# Fitting a nanobody to a helical repeat protein

A mostly helical surface that mixes oily side chains with polar and charged ones poses a chemical problem: a binder must cover the hydrophobic patches without burying polar groups that have no partner. Here that surface belongs to a tetratricopeptide repeat protein from Rhodobacterales, and the binder is a 119-residue nanobody. All structures and binding effects described are computed, not measured.

Target sequence: MLRTLVRATAVFLVMALPAAAQDTGVDEEMQQIATAVEGLHEKAEAGNAKAAFYLSSLYHVGMFVSPDRQKAIDYLQAASDGGDPDGQYYLGLHHINGVDMERDVEAGTELIRAAAEAGHHAAKIAVEQHLDK

Starting nanobody: EVQLVESGGGLVQPGGSLRLSCAASGFGGSFLMMSWVRQAPGKGLEWVSYILEFADYTNYADSVKGRFTISRDNSKNTLYLQMNSLRAEDTASYYCARLPPGGPDFIVWGQGTLVTVSS

Modelled complex:
Amino acid sequence: MLRTLVRATAVFLVMALPAAAQDTGVDEEMQQIATAVEGLHEKAEAGNAKAAFYLSSLYHVGMFVSPDRQKAIDYLQAASDGGDPDGQYYLGLHHINGVDMERDVEAGTELIRAAAEAGHHAAKIAVEQHLDK
Amino acid sequence: EVQLVESGGGLVQPGGSLRLSCAASGFGGSFLMMSWVRQAPGKGLEWVSYILEFADYTNYADSVKGRFTISRDNSKNTLYLQMNSLRAEDTASYYCARLPPGGPDFIVWGQGTLVTVSS
């Protein structure tokens, strides 16, 4: 019960803090974060799979960048291609469920198995409970 | 399923110190943000501190700056809040929260740990 009521309010507190920092008195915090996001773009362009995964998440949520589902998917693909286990897992879910792409259960299953082999815990659970039966 | 378990709360006198722990069980993958949030008896939620994984960046509410330090032990998948120079106004239930890559609908909360600062 407390978690349910607190969840709605706390999402606002956690997610609204960067938006509430639009005042000039917090420009230094936003500049540091903007520099870090710019660095993620540079690293992802240089082939860093984890950086691509973070960018996919930021564009998906619209955190510190304007939300952009196409960019989110493009970076998720890059993360998966680069072998990032989170990238493989989440791209696999997109394929299985047809989210922002045509549904392709075989492609999604292969990605989830790859993530499980790389040690991704949720992927291991998915393989144990749903894919090997 | 990821679960967060806070510990380290208790009764302490003003000026004292406590270290809170938030251990993630089940899964220790990437996150966008982890936060400490507190709720004083009979009051609303107050943000205390956060860490952004992708930016290696931390920040604090003005009310705790210089007294509290957020940190993480990657080997133990545990988030900490070191609380020094505690005051009566710090009395609250302290919760940790994890914002995962899937977005705000999947935020996970701990059950909380009570900190009481009293003579």

Numbering runs sequentially along each chain, without an antibody scheme. Each variant is built on and compared with the reference, the best design so far.

## 1. L32Y and F106R

Suppose L32Y and F106R are present. Does the nanobody become a poorer binder? Yes, it is predicted to be far poorer.

In the reference, L32 in CDR1 rests against target S57 and M63, while F106 in CDR3 has no steady partner. The variant cannot be placed reliably. Tyrosine may crowd the leucine's site, but the edits cannot be judged separately.

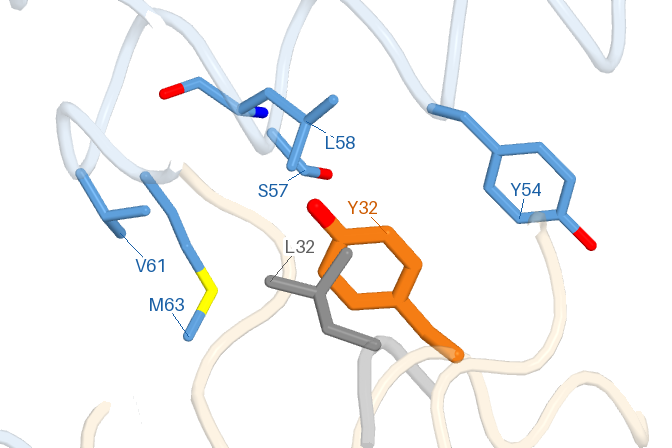
L32Y near target S57, L58 and M63, with the old side chain gray, the new one orange and target residues blue. The close-ups each come from a single predicted structure, whose polar contacts are dashed; the text goes by what most predictions agree on, which may be fewer bonds.

## 2. S30G and Y57D

Is swapping in S30G and Y57D an upgrade for binding? No, it is a large predicted downgrade.

Binder S30 hydrogen-bonds to target K50 and D86, and Y57 in CDR2 covers target E29, Q32 and I33. No dependable pose emerges after the swap. Glycine removes a hydroxyl, and aspartate may repel target E29.

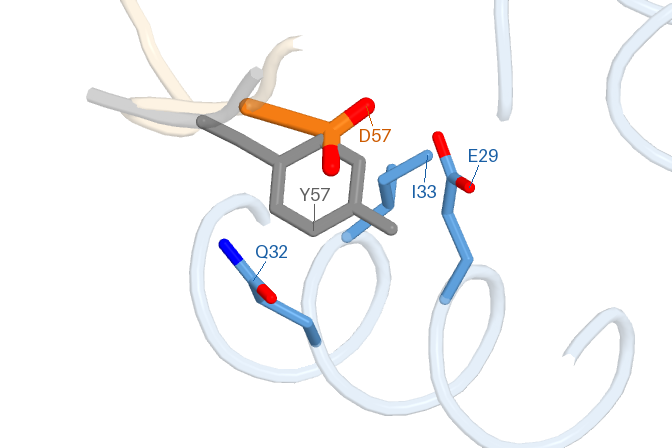
Y57D beside target E29, Q32 and I33.

## 3. E53D, L99A and P101G

Does the variant with E53D, L99A and P101G outperform the reference? No, it is expected to bind far less well.

Binder E53 hydrogen-bonds to target Y54, binder L99 meets target M63, and binder P101 lies against target F53 and Y90. All three side chains shrink, which plausibly costs reach, though the variant's placement is too uncertain to confirm this.

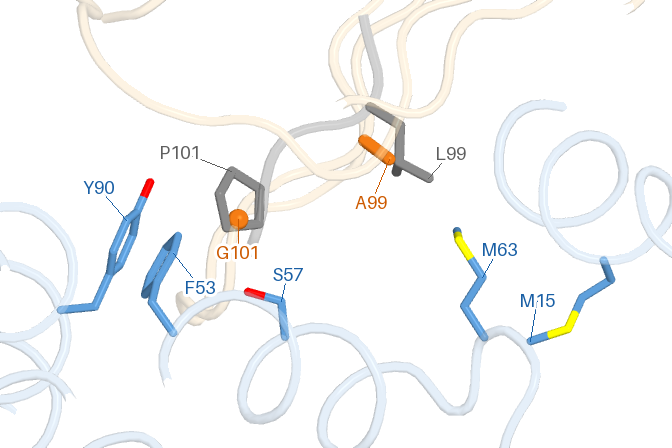
P101G and L99A with target F53, M63 and Y90.

## 4. Y50S, Y57E and I107L

Do Y50S, Y57E and I107L reduce the hold on the target? Yes, the modelled hold is reduced.

In CDR2, Y50 contacts target L17 and hydrogen-bonds to target E29; serine only grazes L17. Binder E57 merely brushes target Q32 and I33. Binder L107 keeps target V11 and adds A10, apparently too little to repay the lost packing.

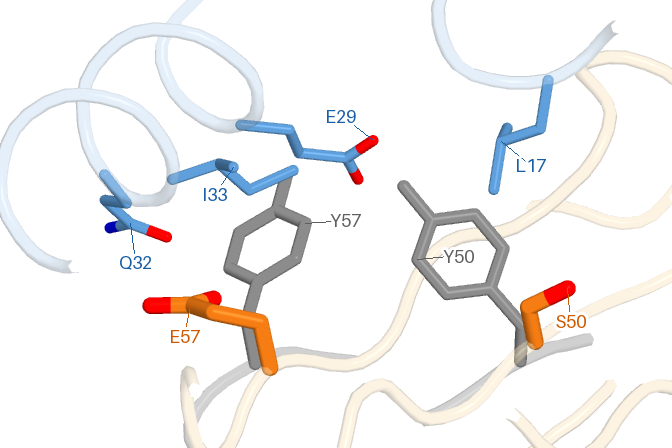
Y57E and Y50S near target L17, E29, Q32 and I33.

## 5. Y50W and G103D

Would ordering Y50W with G103D give a better binder? No, the prediction is a worse one.

Tryptophan still meets target L17 but lacks the tyrosine's bond to target E29. Binder position 103 trades a faint contact with target V61 for one with Y90. The pose shifts, and binder N59 also loses its bond to target E29, although binder Y57 gains one. Disturbing this polar network may explain the decline.

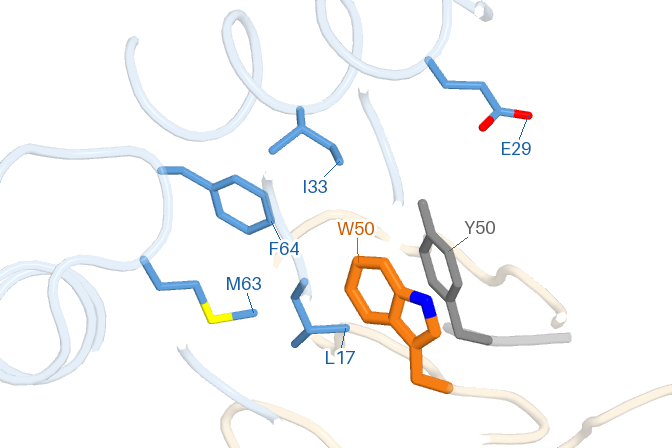
Y50W among target L17, E29, I33 and F64.

## 6. F27T, F31A and P101Q

Do F27T, F31A and P101Q reduce affinity? Yes, computed affinity falls sharply.

In CDR1, F27 and F31 only skim target H121 and Y54, respectively, while binder P101 sits against target F53 and Y90. The variant finds no convincing pose. The rings might support the loop's shape, but the contacts leave the cause open.

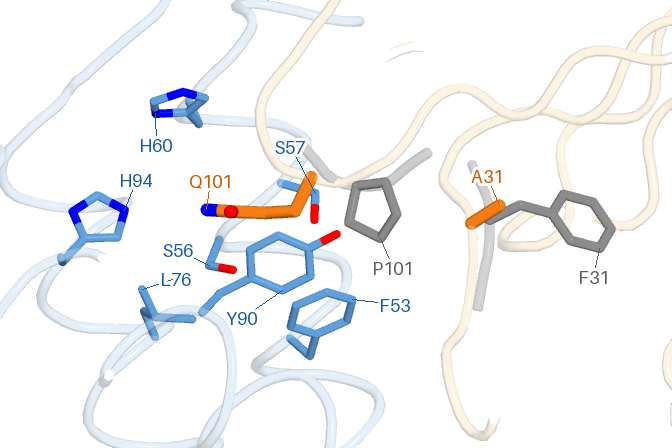
P101Q and F31A with target F53, S57, H60 and Y90.

## 7. F54S and Y57I

With F54S and Y57I present, is this a poorer binder? Yes, a much poorer one is predicted.

F54 in CDR2 nestles among target L40, Y54, L58 and F64. Small, polar serine probably leaves that hydrophobic pocket unfilled. Isoleucine also removes the ring beside target E29, and no trustworthy pose remains.

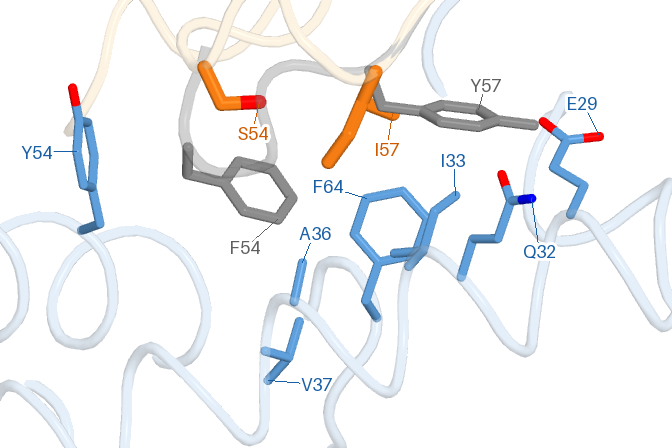
F54S and Y57I, laid onto the earlier design's pose, near target E29, I33, Y54 and F64.

## 8. F54M, F106W and I107Y

Suppose F54M, F106W and I107Y are swapped in. Is that an upgrade? No, it is a steep downgrade in modelled binding.

Methionine is oily but may fill the pocket around target L40 and F64 less well than a flat ring. Both CDR3 edits add bulk, one beside target V11. Without a reliable pose, the cause stays uncertain.

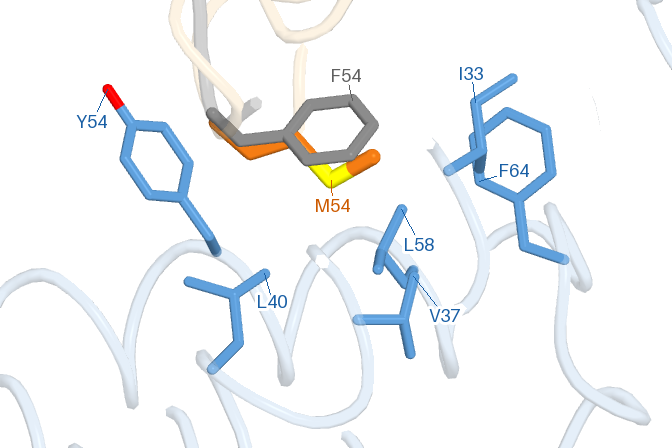
F54M among target L40, Y54, L58 and F64.

## 9. G28Y, Y57I and G102Y

Does the variant with G28Y, Y57I and G102Y outperform the reference? Yes, it is predicted to, and it replaces the starting design as the reference.

Binder G102 hardly reaches target H60, whereas tyrosine fits against target F53, S57, H60, Y90 and H94 and hydrogen-bonds to S56. A hydroxyl-tipped ring seems well suited to this aromatic, partly polar pocket.

Binder Y28 firms up a faint contact with target H121 and forms a backbone hydrogen bond with A122, while binder I57 retains target Q32 and I33. The pose shifts too, so no single edit earns the credit.

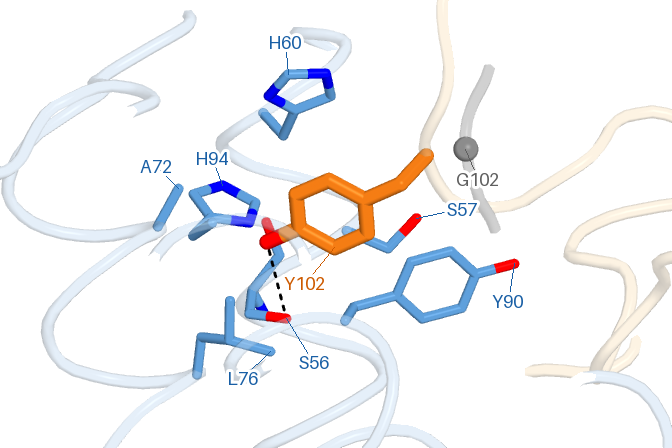
G102Y with target S56, H60, Y90 and H94.

## 10. L52F and P104I

Do L52F and P104I loosen the nanobody's hold? Yes, the computed hold is weaker.

L52 in CDR2 bridges target I33 and F64, but phenylalanine keeps only F64. Binder I104 gains target V61, yet the pose moves and binder Y28 loses its backbone bond. The larger ring may fit poorly.

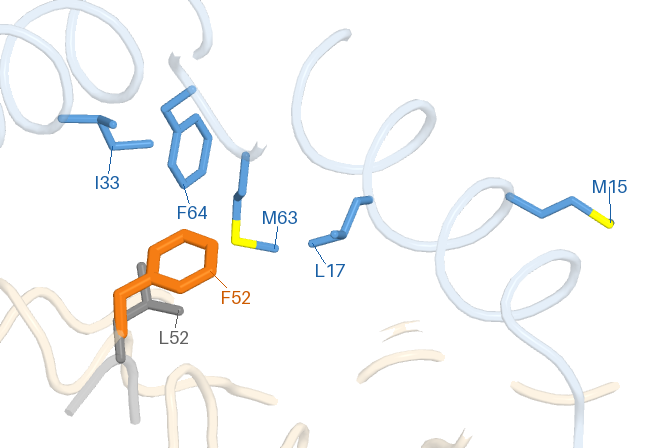
L52F near target I33, M63 and F64.

## 11. F27L, P100F and P101G

Would ordering F27L, P100F and P101G give a better binder? Yes, a better one is expected, and all three edits carry forward.

Binder position 27 exchanges target A122, I125 and A126 for H121. Binder F100 just brushes target V61, and G101 gives up the proline's packing on target F53 and Y90. Binder S30 now meets target F53 and regains a bond to K50, lost in variant 9. Removing two prolines may let CDR3 settle differently, but the contacts do not clearly explain the gain.

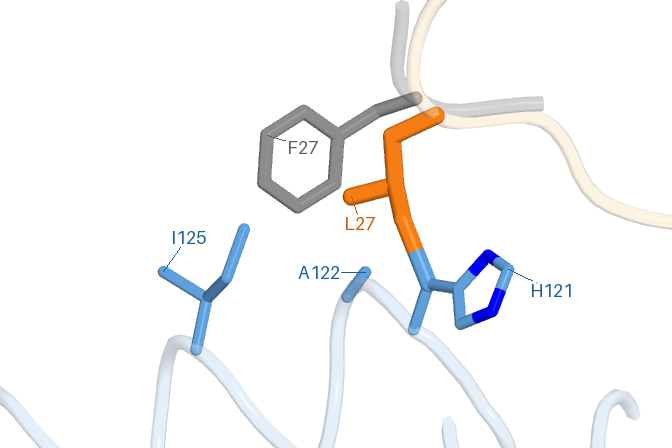
F27L near target H121, A122 and I125, with the old binder laid onto the new pose.

## 12. L32P, Y102E and F106G

Do L32P, Y102E and F106G reduce affinity? Yes, predicted affinity drops greatly.

Binder E102 forms a salt bridge with target R69 but abandons the tyrosine's pocket. Glycine erases the contacts that binder F106 by now makes with target R7, A10, V11 and V61. Binder P32 keeps the leucine's partners, yet the pose shifts and binder S30 loses hydrogen bonds. A new charge pair apparently cannot offset so much.

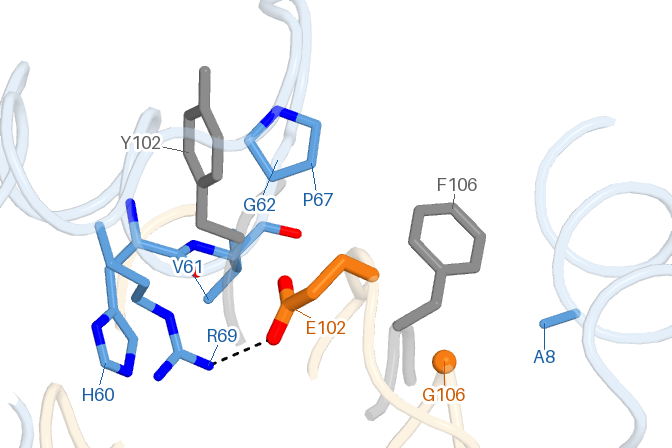
Y102E and F106G near target H60, V61 and R69, with the old binder laid onto the new pose.

## 13. L27G, L32W and S35R

Suppose the nanobody carries L27G, L32W and S35R. Does it become a poorer binder? Yes, far poorer by prediction.

Binder L32 touches target S57, L58 and M63; tryptophan keeps only L58. Binder G27 scarcely reaches target H121, and binder R35 trades the serine's backbone bond to target V14 for contact with M15. The added bulk may be what displaces the nanobody.

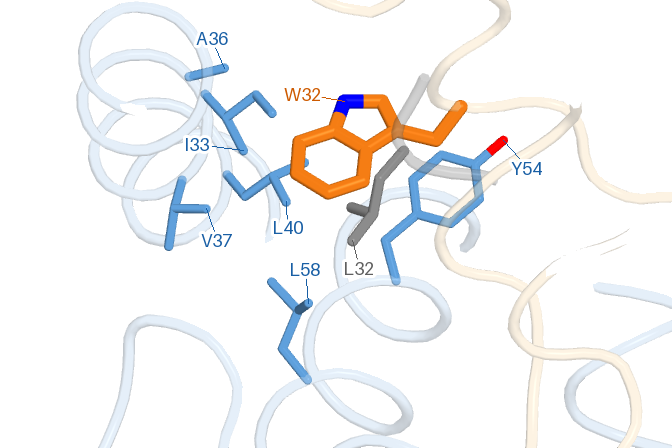
L32W near target L40, Y54 and L58, with the old binder laid onto the new pose.

## 14. L99Y and F106L

Is swapping in L99Y and F106L an upgrade? Yes, it is a predicted upgrade and becomes the reference.

Binder Y99 keeps target V11 but drops V14, and L106 retains only target V61 of the phenylalanine's partners. The backbone of binder G101 gains a hydrogen bond to target H60. CDR3 may sit better, although contacts alone do not explain the improvement.

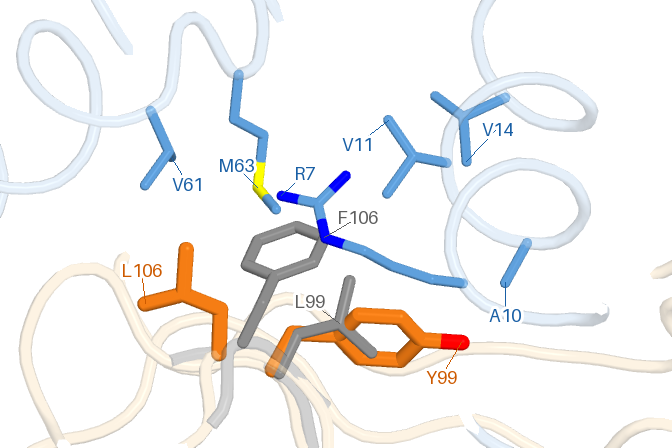
F106L and L99Y with target R7, V11, V14 and V61.

## 15. Y102W, G103Q and L106F

Does the variant with Y102W, G103Q and L106F outperform the reference? No, it underperforms in computed binding.

Tryptophan keeps the tyrosine's contacts and adds target A72 and H94. Binder Q103 still only grazes target Y90, and binder F106 still meets target V61. However, binder G101 loses its bond to target H60, and binder Y99 leaves target V11, suggesting a cost to the surrounding loop.

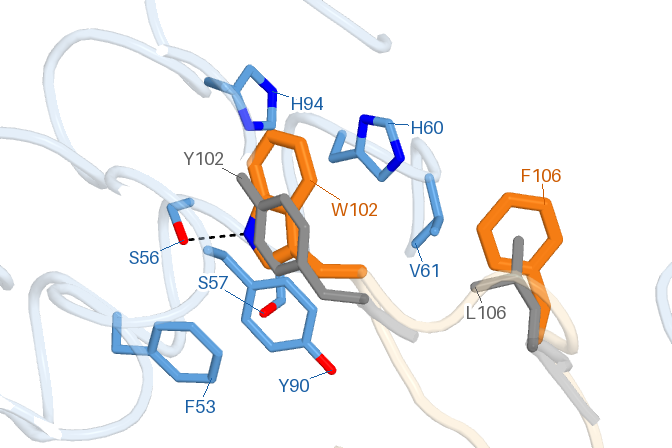
Y102W and L106F with target S56, H60, V61, Y90 and H94.

## What this target wants

The best design is variant 14, carrying F27L, G28Y, Y57I, L99Y, P100F, P101G, G102Y and F106L. It is predicted to bind far better than the start, with a confidently modelled interface.

Final nanobody: EVQLVESGGGLVQPGGSLRLSCAASGLYGSFLMMSWVRQAPGKGLEWVSYILEFADITNYADSVKGRFTISRDNSKNTLYLQMNSLRAEDTASYYCARYFGYGPDLIVWGQGTLVTVSS

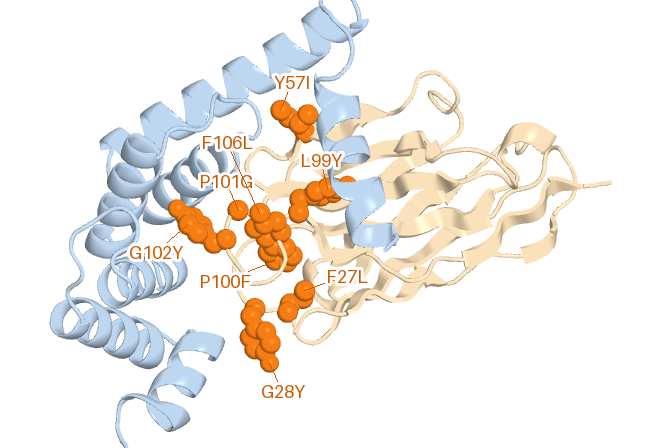
The final complex, with the target pale blue, the binder pale orange and side chains that differ from the start as orange spheres.

Every variant combines edits, so preferences at single positions are inferences. The predictions favor two aromatic anchors on the binder: F54 among target L40, Y54, L58 and F64, and Y102 beside target F53, H60 and Y90, hydrogen-bonded to S56. Around these, they favor medium-sized hydrophobic side chains at binder positions 32, 52 and 106. They also favor hydroxyls at binder S30, facing target K50 and D86, and binder Y50, facing target E29.

They disfavor replacing either anchor's ring, placing acids at binder positions 57 or 102, and enlarging binder L32 or L52 into aromatics. Extra contacts alone do not ensure better predicted binding when neighboring hydrogen bonds are lost.